Nanobody variants against a TIGR02647 family protein

The target is a TIGR02647 family protein from Gammaproteobacteria.

Target sequence: MPFSPNHLAELNLLLQFPSTSTQEGIKVHSHSAAPETVQAAQTLYSKGLISQSDGGYLTPLGCEAVELTQKLQSMVAGE

Starting nanobody, numbered sequentially along the chain: QVQLQESGGGLVQPGGSLRLSCAASGFTFSDYSMSWVRQAPGEGREWVSGISSSGGWTDYADSVKGRFTIARDNVKNTLYLLMDSLKSDDTAVYYCAKSSWFFIGGSIEDDDSWGQGTQVTVSS

Folding the sequences together gives this model.
Amino acid sequence: MPFSPNHLAELNLLLQFPSTSTQEGIKVHSHSAAPETVQAAQTLYSKGLISQSDGGYLTPLGCEAVELTQKLQSMVAGE
Amino acid sequence: QVQLQESGGGLVQPGGSLRLSCAASGFTFSDYSMSWVRQAPGEGREWVSGISSSGGWTDYADSVKGRFTIARDNVKNTLYLLMDSLKSDDTAVYYCAKSSWFFIGGSIEDDDSWGQGTQVTVSS
Repeated sequence: MPFSPNHLAELNLLLQFPSTSTQEGIKVHSHSAAPETVQAAQTLYSKGLISQSDGGYLTPLGCEAVELTQKLQSMVAGE
Repeated sequence: QVQLQESGGGLVQPGGSLRLSCAASGFTFSDYSMSWVRQAPGEGREWVSGISSSGGWTDYADSVKGRFTIARDNVKNTLYLLMDSLKSDDTAVYYCAKSSWFFIGGSIEDDDSWGQGTQVTVSS
């Protein structure tokens, strides 16, 4: 199955997590954020990539996913 | 200890522009997200804009989107808010806030650190 719009929302949310800061986490405000971003956070949590269902911090697996996503983005997201 | 000093407020006519600055010290500025929060007379606090620790991600309240720009300089430890197309409804005290969280969709947290504020008054 190809990537879906929901997969893109998950990848875009992953890219917002800081890979170099230990003090900054991310929270997704359930009432103010876009519904697809709220769902993406829940799904990333269920996949073990982030520490809380509304954000938190990257897990070790999440850090690997961000690194791979950044590399893929640099290869394909140009014009 | 965390210190945040806002400046750049003043009296401006509708349609005018201002640039607010916030000098930060007492913490590693580049490790934290920052935000602007405002409070109009007789009103509660309103989250205005936020910026991630690296500056790579920004978010804005709908009421200011397209008119305000948040930026940061991690070398100078300074947060900025460029305000264009100012309206009377933008009249408020503007606060710089340090947060451990970058809130997508915005939020005001009780445990955030705050500056003393700078007054922005938009009147004809």

Every structure and binding outcome here comes from computation, not from experiment.

1. We begin with W57N in CDR2, where the binder's Trp57 rests against target Leu15 and Gln16 and hydrogen-bonds to the Leu15 backbone. Predicted affinity increases sharply, and this variant becomes our reference, the best design so far. Asn57 stays against Gln16 and bonds to that residue's backbone instead. A compact amide probably fits here better than a bulky indole.

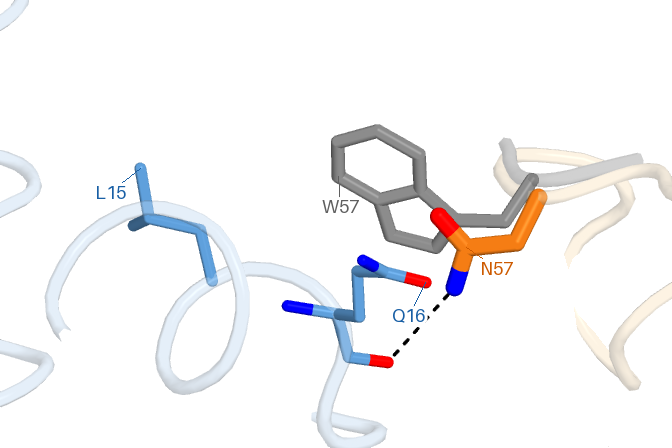
W57N beside target Leu15 and Gln16, with the old side chain gray, the new one orange and target residues blue. Dashes in these pictures mark polar contacts in a single prediction; some don't hold up in repeat predictions, and the text doesn't count them.

2. F103M changes a CDR3 phenylalanine that lies against target Lys27. Predicted affinity is essentially unchanged, so we keep Phe103. Methionine touches both Lys27 and target His29, but binder Ile104 loses contact with target Thr37, and the two effects may cancel.

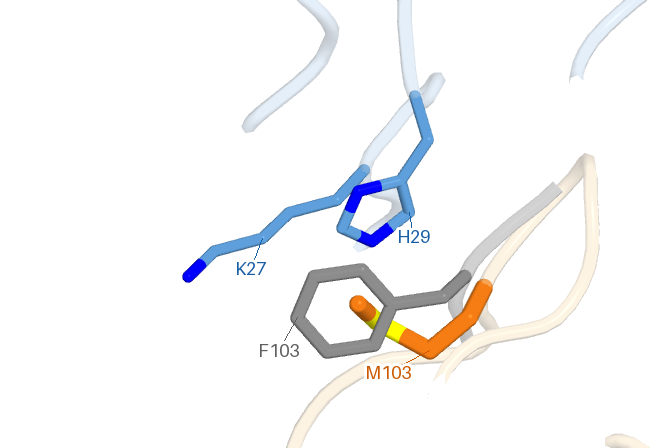
F103M with target Lys27 and His29.

3. In CDR1 we have D31S. Asp31 touches target Gln23 and bonds through its backbone to target Ser21. The mutation is predicted to destabilize the complex. Serine keeps both interactions, and binder Ser33 even gains a hydrogen bond to target Glu24, so the contacts do not explain the loss.

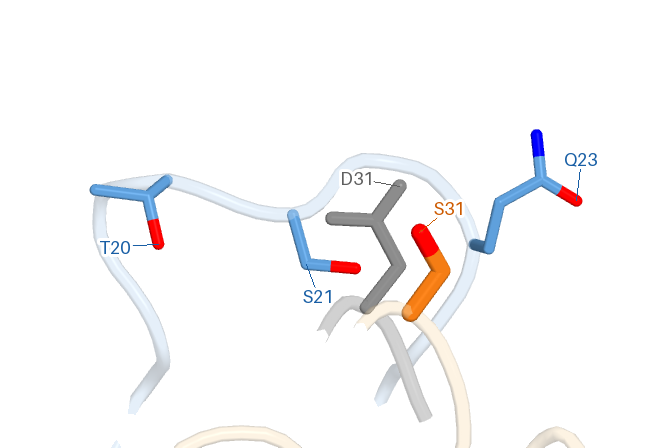
D31S with target Thr20, Ser21 and Gln23.

4. S53R+G105D alters two loops. Ser53 sits against target Glu24, bonding to it through both backbone and side chain, while the Gly105 backbone bonds to target Ser32. Predicted affinity decreases steeply. No reliable binding arrangement emerges, and this pair alone cannot tell us which mutation is responsible.

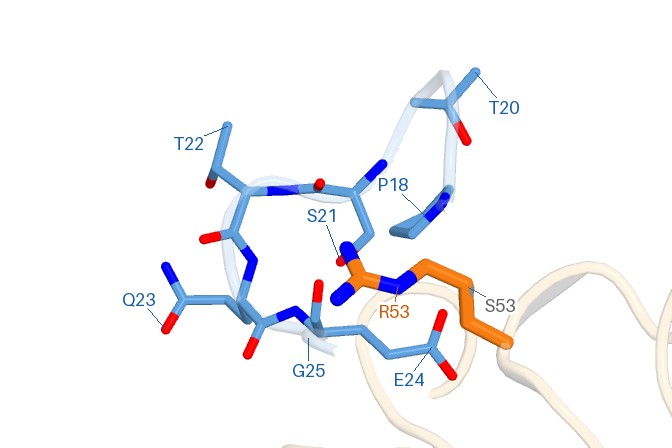
S53R, with the variant overlaid on the reference pose, near target Ser21, Gln23 and Glu24.

5. Now take S53R alone, replacing the serine that holds target Glu24. It is predicted to destabilize the complex severely. Arginine reaches the backbone of target Gln23 but gives up the side-chain bond to Glu24, and binder Asp31 and Tyr32 lose their target contacts. Although its charge complements glutamate, arginine seems too large for this spot.

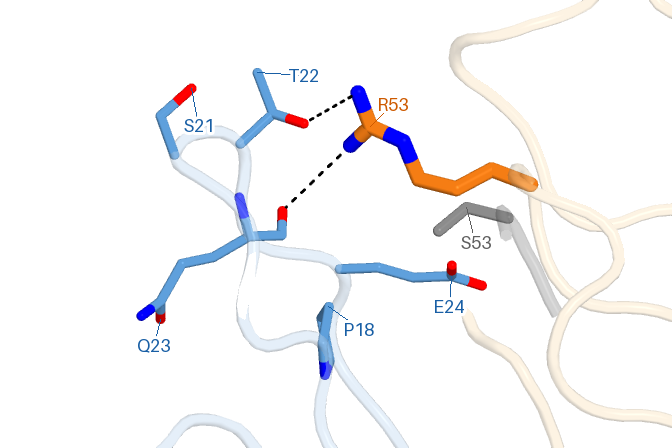
S53R among target Pro18, Ser21, Gln23 and Glu24.

6. S53R+F103S replaces that same partner of target Glu24, along with the phenylalanine on target Lys27. Predicted affinity decreases, though less than with S53R alone. Arg53 now bonds to target Ser21, and some CDR1 contacts are still missing. However, Ser103 hydrogen-bonds to target His29, and binder Asp110 gains a salt bridge to Lys27, so a polar residue at 103 may offset part of the damage.

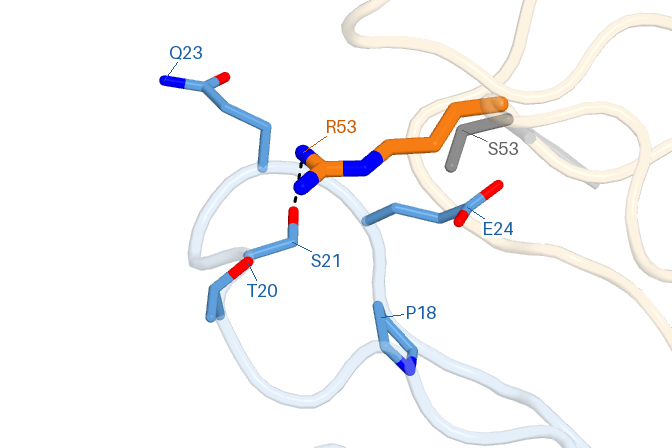
S53R with target Thr20, Ser21, Gln23 and Glu24.

7. Next comes Y32A+F102L. Tyr32 leans on target Gln23, and Phe102 pairs its backbone with target Gly25 and Lys27. The result is a large decrease in predicted affinity, and the binder cannot be placed with confidence. Losing two aromatic rings may undermine the loops, but we cannot separate their effects.

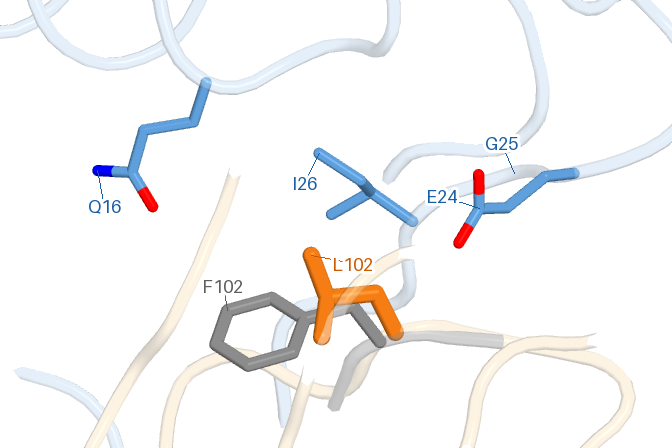
F102L with target Gln16, Glu24, Gly25 and Ile26.

8. D31T returns to the aspartate that contacts target Ser21 and Gln23. Predicted affinity decreases. Threonine only grazes target Gln23 and Glu24 and loses the Ser21 bond, although binder Ser33 gains one to Glu24. Since serine also falls short, aspartate's charge or shape may matter.

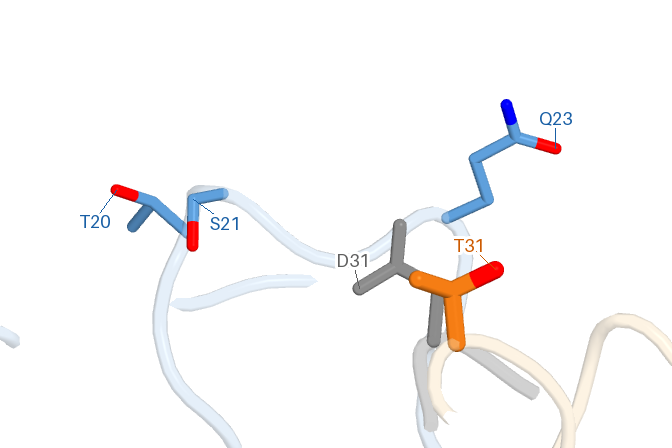
D31T near target Thr20, Ser21 and Gln23.

9. With N57H, a ring replaces the amide bonded to the backbone of target Gln16. This is predicted to destabilize the complex. Histidine still touches Gln16 but makes no hydrogen bond, which is the likely cost.

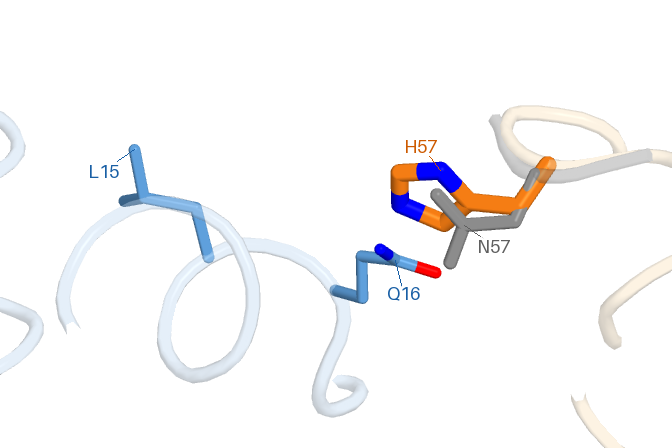
N57H with target Leu15 and Gln16.

10. F103H exchanges the phenyl ring on target Lys27 for an imidazole. The exchange is predicted to stabilize the complex, and it joins W57N in the reference. His103 lies against Lys27 and target His29 and hydrogen-bonds to the latter, while binder Asp110 forms a salt bridge with Lys27. Histidine appears to combine the packing we saw with methionine and the polar contacts we saw with serine.

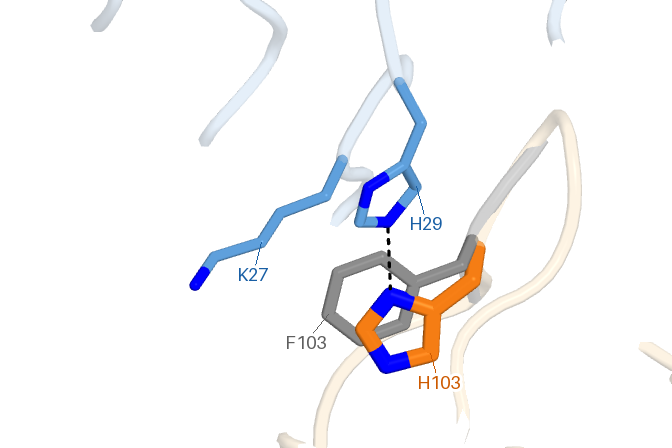
F103H with target Lys27 and His29.

11. Both mutations in S100R+D111V fall in CDR3. Ser100 pairs its backbone with target Gly25, and Asp111 has no lasting contact with the target. Predicted affinity increases, so both are carried forward. Arg100 keeps the same backbone bond, and Val111 likewise makes no persistent contact. The contacts leave the gain unexplained, and neither mutation can take the credit alone.

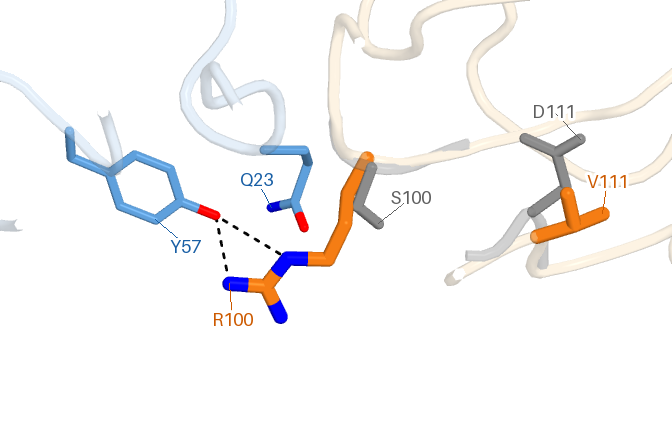
S100R+D111V with target Gln23 and Tyr57.

12. N57L substitutes leucine for the asparagine bonded to target Gln16. Here predicted affinity decreases. Leucine is similar in size and still touches Gln16, but its side chain cannot hydrogen-bond. As with histidine, the missing bond probably matters.

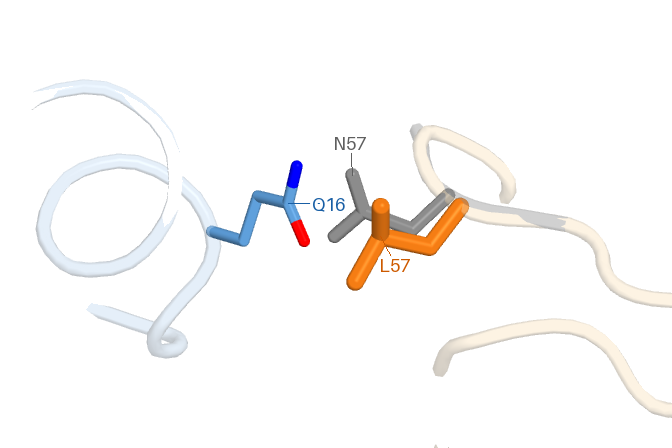
N57L beside target Gln16.

13. Consider S33H+I104Q. Binder Ser33 touches target Glu24, while Ile104 nestles against target Ile26 and Val28 and pairs its backbone with target Lys27 and His29. Together they are predicted to destabilize the complex greatly, leaving no dependable pose. Crowding at 33 and lost hydrophobic contact at 104 are both plausible causes.

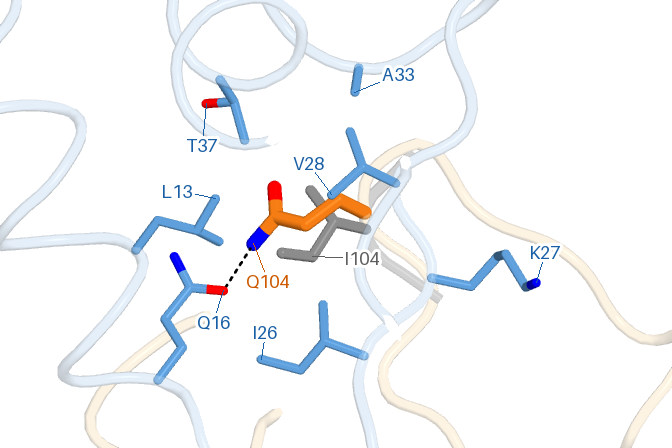
I104Q amid target Leu13, Gln16, Ile26 and Val28.

14. D31L+Y32S replaces both CDR1 residues that rest on target Gln23, including the one bonded to target Ser21. Predicted affinity decreases by a wide margin. Leu31 merely brushes target Glu24, and the binder's new Ser32 finds no consistent partner. The loop has probably lost its hold on Ser21 and Gln23, though each mutation's share is unknown.

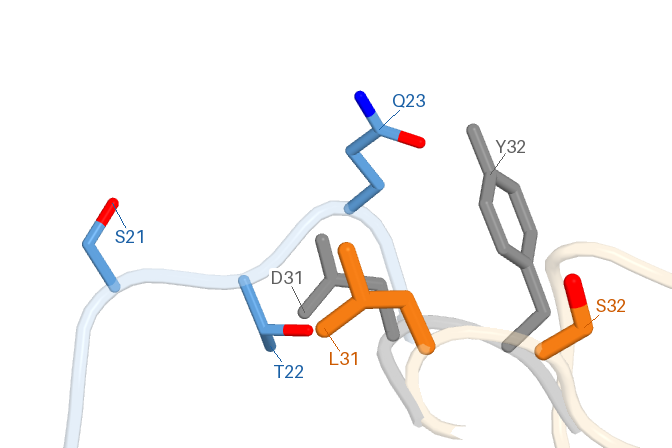
D31L+Y32S with target Ser21, Thr22 and Gln23.

15. G105P puts proline where the glycine backbone bonds to target Ser32. Predicted affinity holds about level, and the reference keeps glycine. Proline loses the bond but settles against target Ser32 and Ala33, perhaps an even trade.

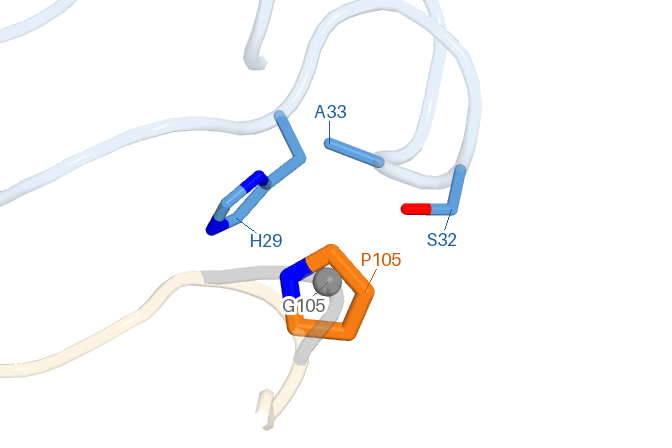
G105P with target His29, Ser32 and Ala33.

16. One position along, G106H changes a glycine that only skims target His29 and Ser32. We see a decrease in predicted affinity. Histidine makes just a glancing contact with Ser32, so the contacts say little. The loop may need glycine's small size or flexibility here.

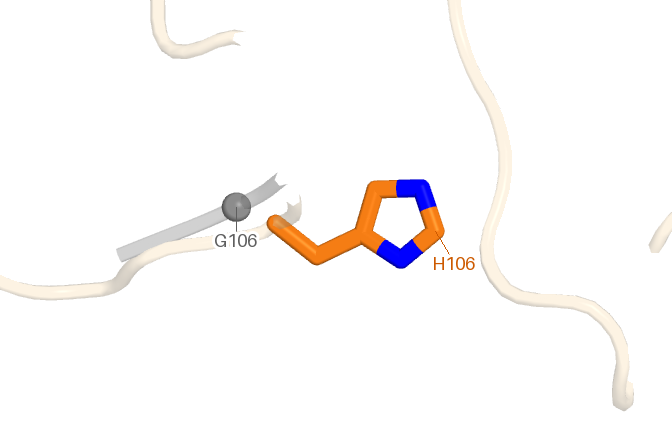
G106H, with no target residue close enough to be drawn.

17. N57Q+G105D alters the asparagine bonded to target Gln16 and the glycine bonded to target Ser32. The pair is predicted to destabilize the complex strongly. Gln57 preserves the Gln16 contacts, and Asp105 touches Ser32 and bonds to the backbone of target Ala33. But binder Ile104 loses its backbone bond to target His29, and binder Asp110 loses its salt bridge to target Lys27. That suggests a disturbed CDR3, though neither mutation is tested alone.

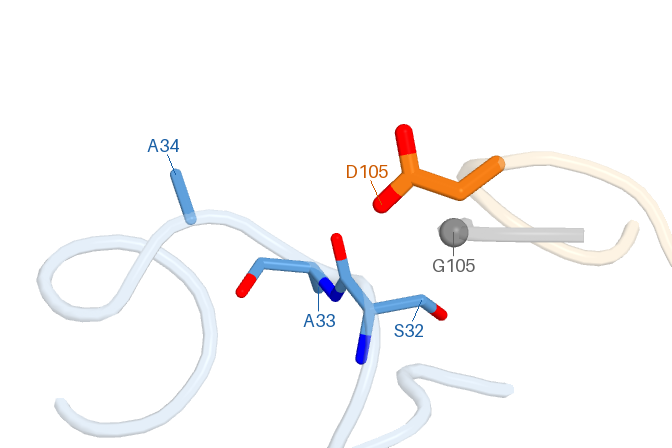
G105D with target Ser32, Ala33 and Ala34.

18. I104Q on its own replaces the isoleucine against target Ile26 and Val28. Predicted affinity decreases, less steeply than when S33H accompanies it. Glutamine retains the backbone pairing and the Val28 contact and adds a bond to target Gln16, but it loses Ile26. The new polar bond apparently cannot repay the lost hydrophobic packing.

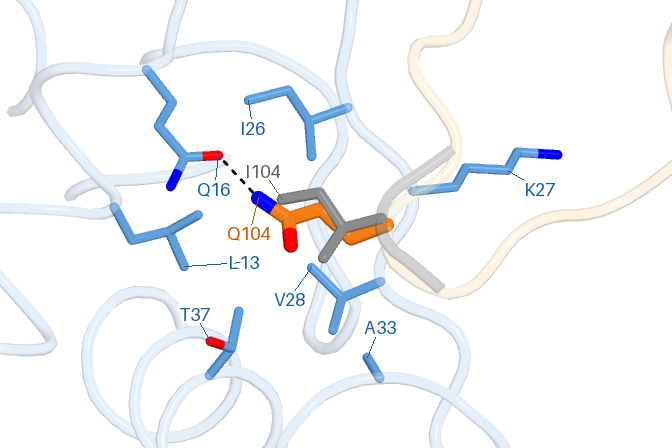
I104Q with target Gln16, Ile26, Lys27 and Val28.

19. R100K swaps one positive side chain for another where the binder's backbone pairs with target Gly25. Predicted affinity hardly moves, and Arg100 stays. Lysine makes the same backbone bond, suggesting that nothing unique to arginine is required.

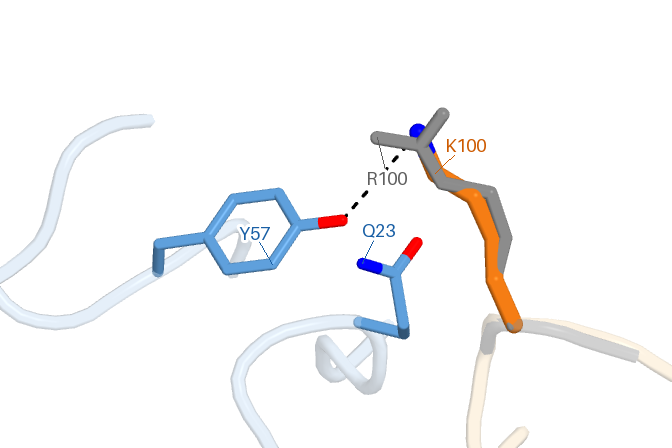
R100K with target Gln23 and Tyr57.

The best design overall carries W57N+S100R+F103H+D111V. Its interface is modelled with confidence, and its predicted affinity is far above that of the start.

Final sequence: QVQLQESGGGLVQPGGSLRLSCAASGFTFSDYSMSWVRQAPGEGREWVSGISSSGGNTDYADSVKGRFTIARDNVKNTLYLLMDSLKSDDTAVYYCAKSRWFHIGGSIEDVDSWGQGTQVTVSS

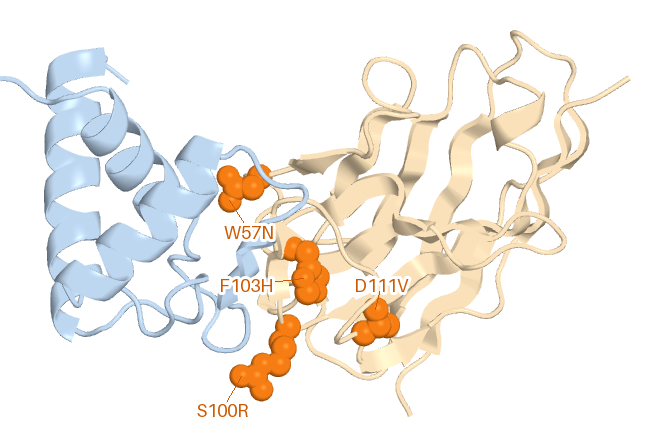
The whole final complex, with the target pale blue, the binder pale orange and side chains that differ from the start as orange spheres.

So what does this target want from a binder? The predictions favor a CDR3 that pairs its backbone, at positions 100, 102 and 104, with the target strand from Gly25 to His29. Binder Trp101, never varied here, spreads across that strand and target Gly56 and Tyr57. Position 104 does better with hydrophobic isoleucine, and 103 with a histidine that both packs and hydrogen-bonds, accompanied by the salt bridge from binder Asp110 to target Lys27. Arginine or lysine at 100 with valine at 111 is favored as a pair, for reasons that remain unclear.

In the binder's other loops, the predictions favor a short amide at 57 for the backbone of target Gln16, a small serine at 53 for target Glu24, and Asp31 and Tyr32 against target Gln23. They argue against arginine at 53, rings or leucine at 57, histidine at 106, and replacing Asp31. Above all, they suggest that a new contact is worth having only if it does not cost the packing and backbone pairing around it.